# Mutating an antibody Fv against Sphingomonas acyl carrier protein

The target was acyl carrier protein from Sphingomonas: MTKEEFLRSVGEVIEAEQPLEPGRDLADYPTWDSLGILSLIDLFEELGIAVDLEALSALKTTDELVALAGSAIDG

Starting Fv, with heavy (HC) and light (LC) chains each numbered sequentially: VH: EVQLVESGGGLVQPGGSLRLSCAASGFTGKRDLLHWVRQAPGKGLEWVAVISPYVDFIAYADSVKGRFTISADTSKNTAYLQMNSLRAEDTAVYYCARYYRPGEDYRVYWGQGTLVTVSS VL: DIQMTQSPSSLSASVGDRVTITCRASQDIYSNLAWYQQKPGKAPKLLIYSGDNLESGVPSRFSGSGSGTDFTLTISSLQPEDFATYYCQQSLIFPWTFGQGTKVEIK

This is the structural model for those sequences.
């Protein structure tokens, strides 16, 4: 899956009203909070991404989120 | 209108047990966070525990780990707090709260609280 | 755990005063900060969520500002019904944590 497809899936799961785009601050997305982050558990398990709630809560940008997804992302 | 009603508070001796209930009415949301928050007399608010039954997540404050158990019965729209090995410092008004955020809306509902007194 | 520190612990003010309460998080919480008002014998009431969003039905004299670690609640012209205790609370990571509270008293 591409990074754009990944970010779109994340946005749908956390119910963001603006698209998650590369190069953005996660602070721009009000649904990036404890409830939103918890909602990602099932998505990350399906994608084979290790779930680490503390690491997720420490991310600052969508680029860092893509980097955390690692080899699940092919472009 | 959403209403949360706590029950089960009372007077108990140190080392005793109580079970609190939080019954919700009018709530139809999903993917909520159901919390217990307590307030000792004359003191501030202290978060106690959370359950999210839709993602099988539970967390506790360090002060209650191993002694308190949070649970939920989603068919009854009710949460519970089983409190064991009670101590004097557990004396507080216990509030239940539901946090629900459909999209970017932020909704929080609080009960009126139930008093737990732990005294010899 | 994220520690939340409020200043001041209490203050005395007159009706009409501008009141400012600060809250500092021990680490970056972005804008994941709520402000609550609590009156004696009542449950907390949400005033501000996500750092600066005014809850529906809350008077516009209340405002929130800040991001990252430093946040401020401002009451632009204090009214008699605003004498209460105010709490900040972070919602980024569990355990959710509250500040110790700020009691606003009539002078």
């Amino acid at each position: 899956m591409t990074k754009e497809e990944f970010l779109r899936s994340v946005g749908e799961v956390i119910e963001a009203e603006q698209p998650l785009e590369p190069g953005r601050d996660l602070a721009d997305y009000p649904t990036w909070d404890s409830l939103g982050i918890l909602s990602l558990i099932d998505l990350f398990e399906e994608l084979g991404i290790a779930v680490d709630l503390e690491a997720l809560s420490a991310l600052k940008t969508t680029d860092e989120l893509v980097a955390l997804a690692g080899s699940a992302i092919d472009g | 209108e959403v209403q949360l009603v706590e029950s089960g508070g009372g007077l108990v001796q140190p080392g005793g047990s109580l079970r609190l209930s939080c019954a919700a009415s009018g709530f139809t949301g999903k993917r909520d966070l159901l919390h217990w928050v307590r307030q000792a007399p004359g003191k501030g608010l202290e978060w106690v525990a959370v359950i999210s039954p839709y993602v099988d997540f539970i967390a506790y404050a360090d002060s209650v780990k191993g002694r308190f158990t949070i649970s939920a019965d989603t068919s009854k729209n009710t949460a519970y707090l089983q409190m064991n090995s009670l101590r004097a410092e557990d004396t507080a008004v216990y509030y239940c709260a539901r946090y629900y955020r459909p999209g970017e809306d932020y909704r929080v509902y609080w009960g009126q609280g139930t008093l737990v007194t732990v005294s010899s | 755990d994220i520690q939340m520190t409020q200043s001041p612990s209490s203050l005395s003010a007159s009706v009409g005063d501008r009141v400012t309460i600060t809250c500092r998080a021990s680490q970056d919480i972005y804008s994941n900060l709520a402000w609550y008002q609590q009156k004696p014998g009542k449950a907390p009431k949400l005033l501000i969520y996500s750092g600066d969003n005014l809850e529906s039905g809350v008077p516009s004299r209340f405002s929130g500002s800040g991001s990252g670690t430093d946040f401020t609640l401002t009451i632009s012209s204090l009214q008699p019904e605003d004498f209460a205790t105010y709490y900040c609370q972070q919602s980024l990571i569990f355990p959710w944590t509250f500040g110790q509270g700020t009691k606003v008293e009539i002078k």

Every structure and effect below came from comparing computed models, and nothing was measured.

## 1. HC F57L + LC I93V

Incorporating HC F57L + LC I93V sharply reduced predicted affinity. In the starting design, HC F57 (CDR-H2) lay against target L38 and L53, and LC I93 (CDR-L3) against target E54 and S57. Both replacements were smaller and may have underfilled those surfaces, but the mutant could not be docked reliably enough to tell.

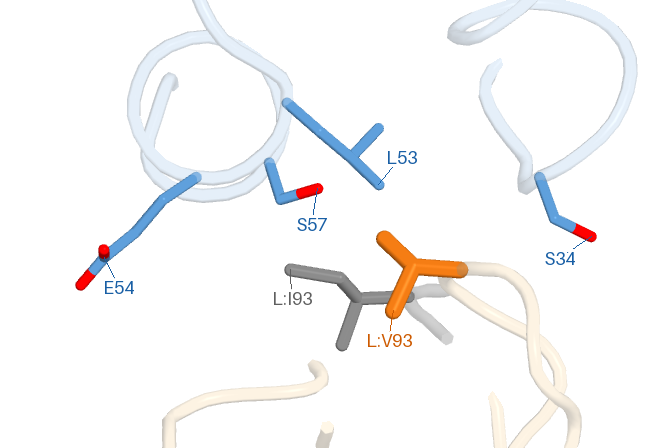
LC I93V near target L53, E54 and S57, with the old side chain gray, the new one orange and target residues blue. These views use one predicted model apiece and draw its polar contacts as dashes; the text follows the consensus of the predictions, so the two can differ.

## 2. LC S91A + LC F94T

For LC S91A + LC F94T, the affinity prediction pointed down. Within CDR-L3, S91 had hydrogen-bonded to target S34 through its backbone, while F94 covered target S34 and L38. Alanine could in principle keep backbone bonds, whereas threonine offers much less nonpolar surface than phenylalanine. With no trustworthy pose, the cause stayed open.

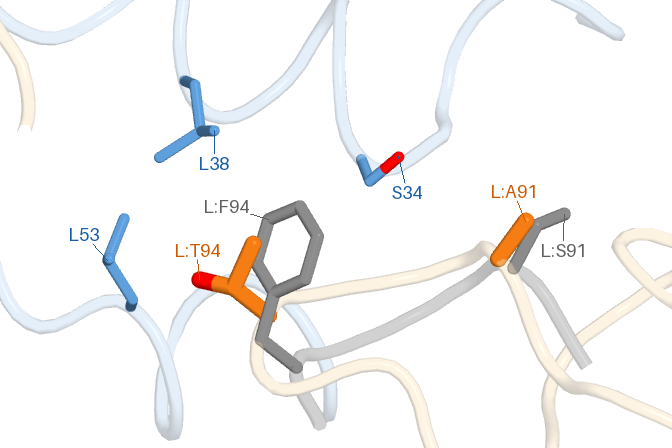
LC S91A + LC F94T beside target S34 and L38.

## 3. LC Y30N + LC L92H

The LC Y30N + LC L92H change seemed to help predicted binding a great deal. In CDR-L1, N30 kept the tyrosine's contact with target A27 but gave up its hydrogen bonds to the target backbone at S57 and L59. In CDR-L3, L92 had only rested against target S57, while H92 bonded to that residue's backbone and made a backbone-to-backbone bond with target S34. Histidine plausibly suited these exposed polar groups better, though neither mutation was tested alone. This pair became the incumbent.

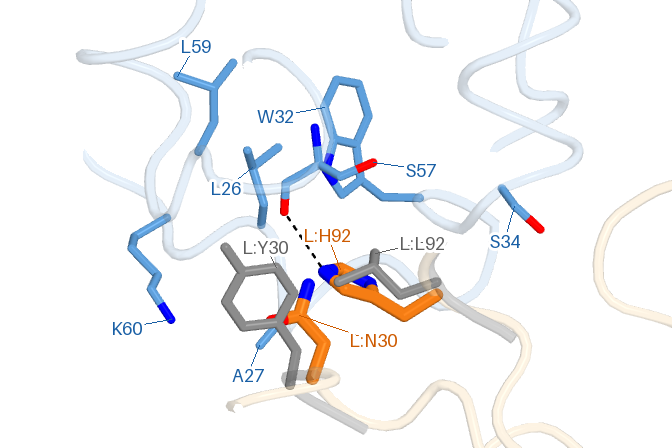
LC Y30N + LC L92H among target A27, S34, S57 and L59.

## 4. HC G103T + HC E104W

Against the incumbent, HC G103T + HC E104W was predicted to bind far more weakly. These CDR-H3 residues had gripped a target loop, G103 through a backbone bond to E15, and E104 through hydrogen bonds to E17 and contact with P30. T103 only grazed target E15, W104 merely leaned on target E17, and HC R31 lost its bond to target S39. Removing the like-charge pairing of HC E104 and target E17 apparently did not repay those losses.

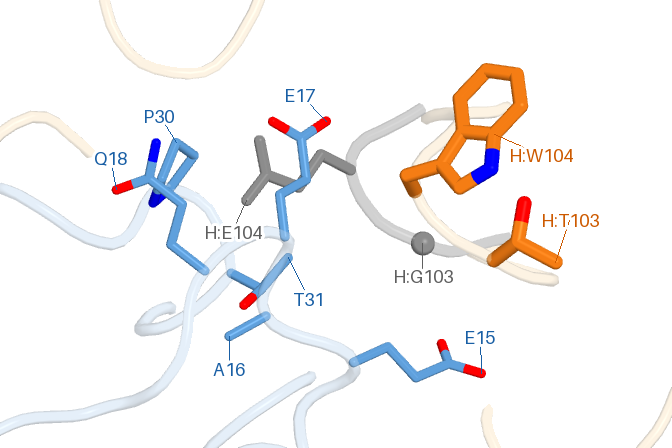
HC G103T + HC E104W by target E15, E17 and P30.

## 5. HC V55A + LC N30F

Incorporating HC V55A + LC N30F left predicted affinity about the same, so the incumbent stayed. HC A55 (CDR-H2) lost the valine's marginal contact with target L38. LC F30 reached beyond target A27 to L26, W32 and K60, while target L38 traded LC F94 for HC L33 as a partner. The wider aromatic contact came with no net gain.

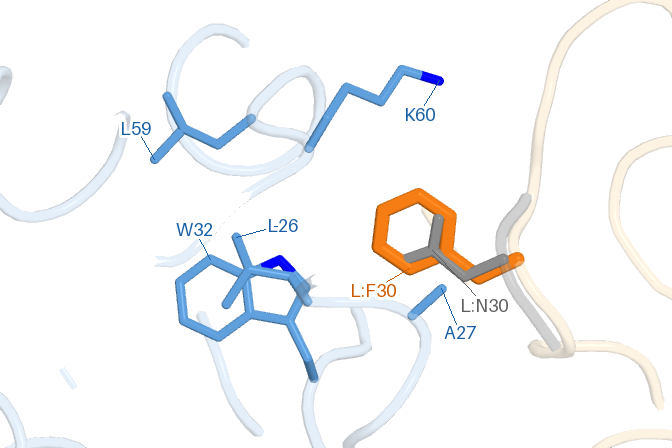
LC N30F against target L26, A27, W32 and K60.

## 6. LC N30W + LC F94Q

The computed affinity for LC N30W + LC F94Q went well down. W30 spread over target L26, A27 and W32, but its neighbors suffered: LC D28 lost its salt bridge to target K60, and LC N32 its bond to the target W32 backbone. Q94 hydrogen-bonded to target S34 but left L38, and HC E104 also dropped a bond. Crowding in CDR-L1 and loss of the phenyl ring were both plausible causes.

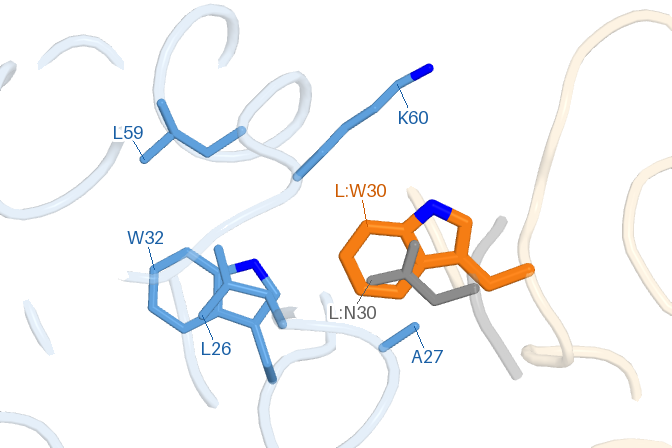
LC N30W next to target L26, A27 and W32.

## 7. HC R101T + HC Y106L

The HC R101T + HC Y106L change seemed to hurt modelled binding badly. R101 (CDR-H3) had formed a salt bridge with target D33, bonded to the P30 backbone and lain along T31. Short, neutral T101 only contacted target L35. HC position 106 had no stable contact either way, making the arginine the likelier loss, although an effect on loop shape remained possible.

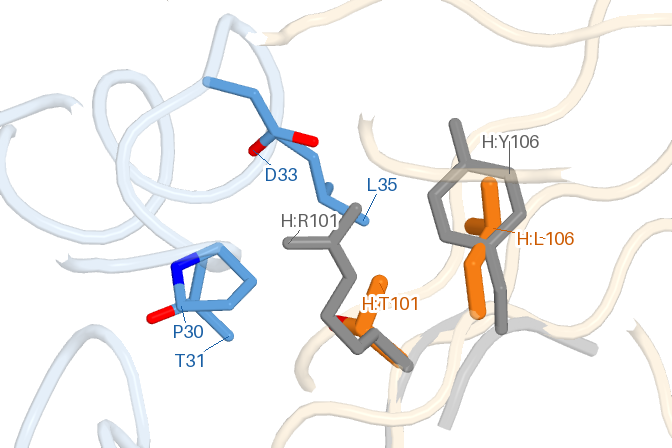
HC R101T + HC Y106L with target P30, T31, D33 and L35.

## 8. HC L33I + HC Y100W

Compared with the incumbent, HC L33I + HC Y100W was expected to bind about equally and was not kept. I33 (CDR-H1) met target L35 as leucine had, consistent with either aliphatic shape fitting. W100 (CDR-H3) lost the tyrosine's faint contact with target L35. The bond from HC R31 to target S39 also disappeared, without evident net cost.

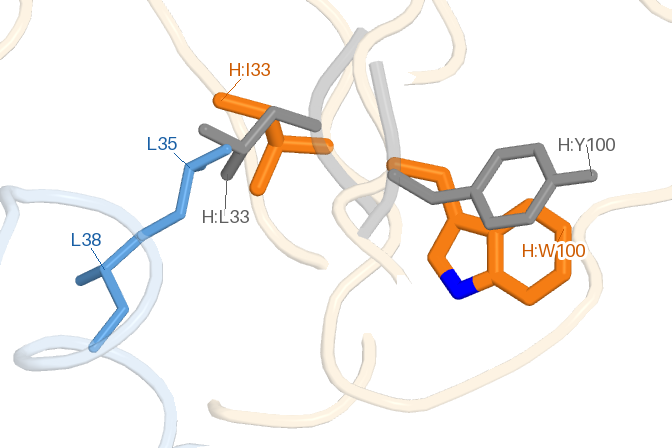
HC L33I + HC Y100W near target L35 and L38.

## 9. HC R101K + LC D28W

Incorporating HC R101K + LC D28W cut predicted affinity heavily. HC K101 preserved the salt bridge to target D33 and touched L35, but let go of P30 and T31. LC W28 (CDR-L1) replaced a salt bridge to target K60 with simple packing. Arginine's broad, multi-donor tip may matter beyond its charge, but the lost aspartate could equally explain the drop.

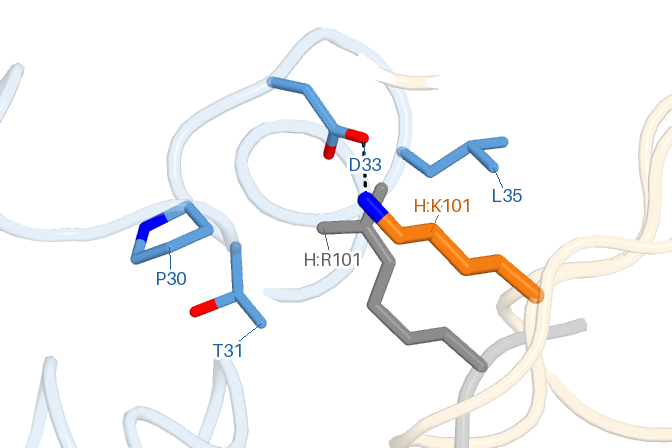
HC R101K beside target P30, T31, D33 and L35.

## 10. HC E104Y + LC W96Y

With HC E104Y + LC W96Y, the affinity prediction fell steeply. LC Y96 (CDR-L3) retained a hydrogen bond to target S34. HC Y104, like tryptophan earlier, touched target E17 without the glutamate's hydrogen bonds or P30 contact. HC R31 and HC R101 each lost a bond too. This suggested that a ring at HC 104 fitted the target loop poorly.

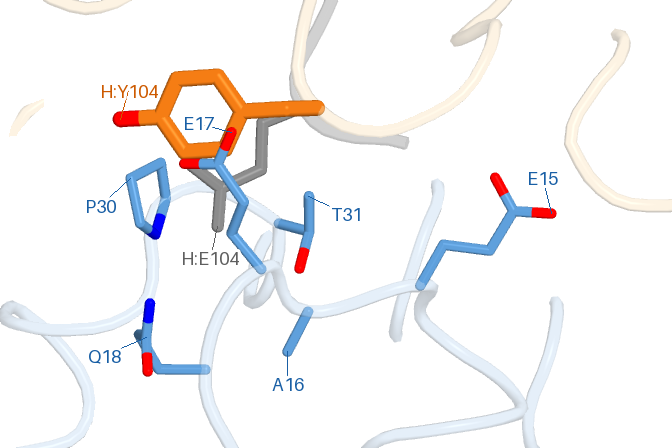
HC E104Y by target E15, E17 and P30.

## 11. HC R31D + LC H92L

The HC R31D + LC H92L change seemed very damaging to predicted binding. HC R31 (CDR-H1) had paired with target E15 and hydrogen-bonded to S39, whereas D31 put a negative charge near that glutamate. Reverting LC 92 to leucine traded its bonds to target S34 and S57 for packing on S57. Either could have contributed.

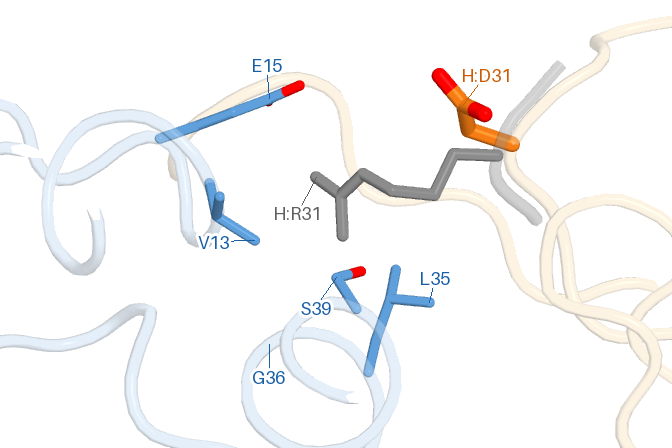
HC R31D facing target E15 and S39.

## 12. HC G103L + LC N32R

Set against the incumbent, HC G103L + LC N32R was predicted to bind much more weakly. HC G103 had bonded to target E15, and LC N32 (CDR-L1) had bonded to the target W32 backbone while contacting D33. Larger side chains may have crowded these close approaches, but the mutant's pose was too uncertain to interpret.

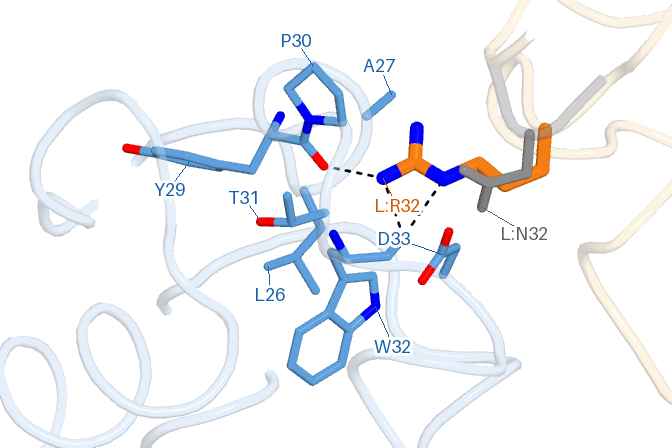
LC N32R near target P30, W32 and D33.

## 13. LC S50I + LC H92Y

Incorporating LC S50I + LC H92Y lowered predicted affinity greatly. LC 50 (CDR-L2) only brushed target P30 with either residue. Y92 kept the backbone bond to target S34, but lay against W32 and D33 and lost the bond to S57. LC N32 and HC R101 both switched backbone partners, hinting that the larger ring disturbed the surrounding network.

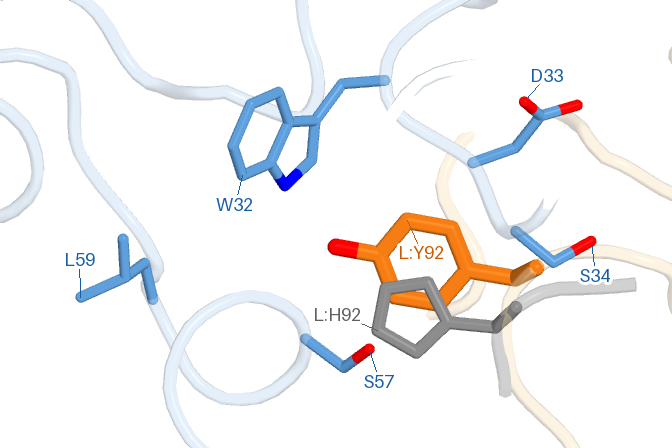
LC H92Y among target W32, D33, S34 and S57.

## 14. HC R31D + LC N30R

For HC R31D + LC N30R, computed affinity pointed far down. HC D31 again put like charges together at target E15. LC R30 left target A27 to reach K60 and the L59 backbone, while LC D28 lost its salt bridge and LC N32 its bond to target W32. Two large drops involving HC R31D made charge reversal a strong suspect, though it was never isolated.

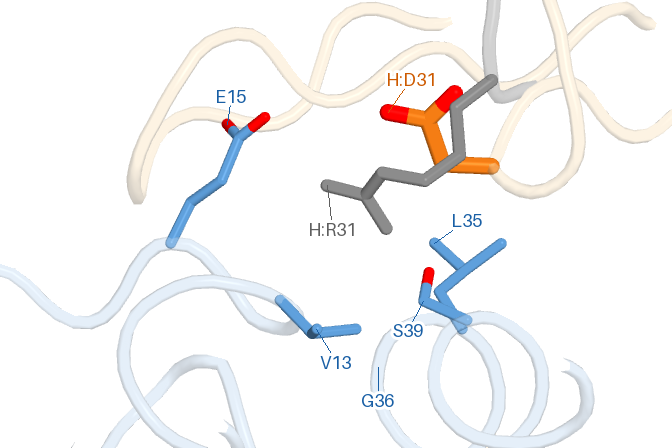
HC R31D near target E15, L35 and S39.

## 15. HC Y54K + LC S91Y

The HC Y54K + LC S91Y change seemed to help predicted binding, and both mutations entered the incumbent. LC Y91 kept the serine's backbone bonds to target S34 and added packing against D33, plausibly filling spare room. HC 54 (CDR-H2) had no lasting contact before or after, although lysine's charge might suit this acidic target from a distance. Their shares could not be separated.

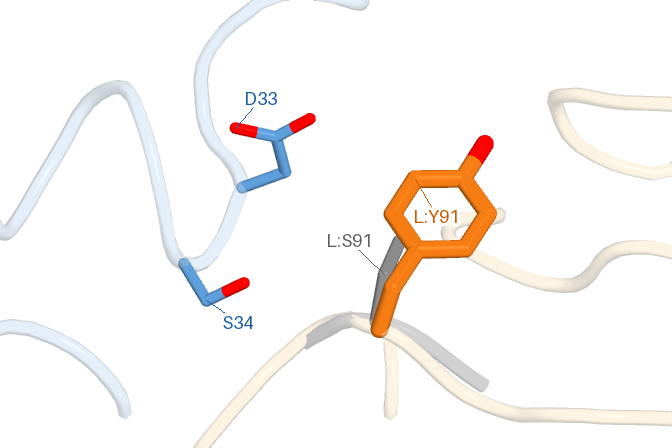
LC S91Y against target D33 and S34.

## 16. HC P102S + LC I93P

Next to the new incumbent, HC P102S + LC I93P was expected to bind far more weakly. HC 102 (CDR-H3) remained at the fringe of target E15. LC P93 lost the isoleucine's packing on target E54 and hardly reached S57. HC R31, Y99 and E104 lost hydrogen bonds to target S39, D33 and E17, respectively. Removing one proline and adding another may have reshaped both loops.

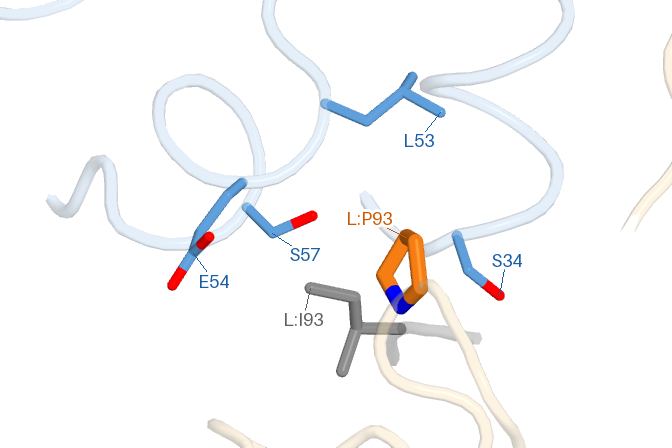
LC I93P beside target E54 and S57.

## What this target wants from a binder

The best design was mutant 15, carrying HC Y54K + LC Y30N + LC S91Y + LC L92H, with a confidently modelled interface and predicted binding far better than the start: VH: EVQLVESGGGLVQPGGSLRLSCAASGFTGKRDLLHWVRQAPGKGLEWVAVISPKVDFIAYADSVKGRFTISADTSKNTAYLQMNSLRAEDTAVYYCARYYRPGEDYRVYWGQGTLVTVSS VL: DIQMTQSPSSLSASVGDRVTITCRASQDINSNLAWYQQKPGKAPKLLIYSGDNLESGVPSRFSGSGSGTDFTLTISSLQPEDFATYYCQQYHIFPWTFGQGTKVEIK

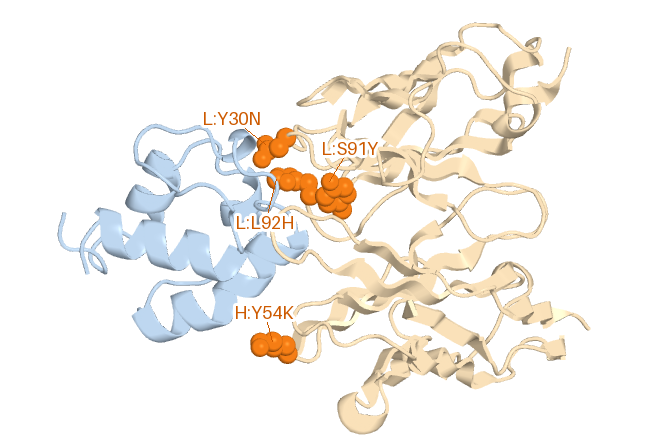
The final complex, with the target pale blue, the binder pale orange and side chains that differ from the start as orange spheres.

The predictions favored a polar network around target D33 and S34, supplied by HC Y99 and R101 and by LC N32, Y91, H92 and W96. Histidine at LC 92 also reached the target S57 backbone, which leucine and tyrosine did not bond to. Complementary charges flanked this core, with HC R31 at target E15 and LC D28 at target K60. HC G103 and E104 held the target's E15–E17 loop, despite the nearby like charge.

Nonpolar contacts favored an aliphatic residue at HC 33 for target L35, phenylalanines at HC 57 and LC 94 for target L38, and isoleucine at LC 93 along target E54 and S57.

The models argued against an acid at HC 31, bulk at HC 103 or LC 32, rings at HC 104, replacing HC R101, and tryptophan or arginine at LC 30. Because every mutant carried two mutations, these single-position preferences remained inferences.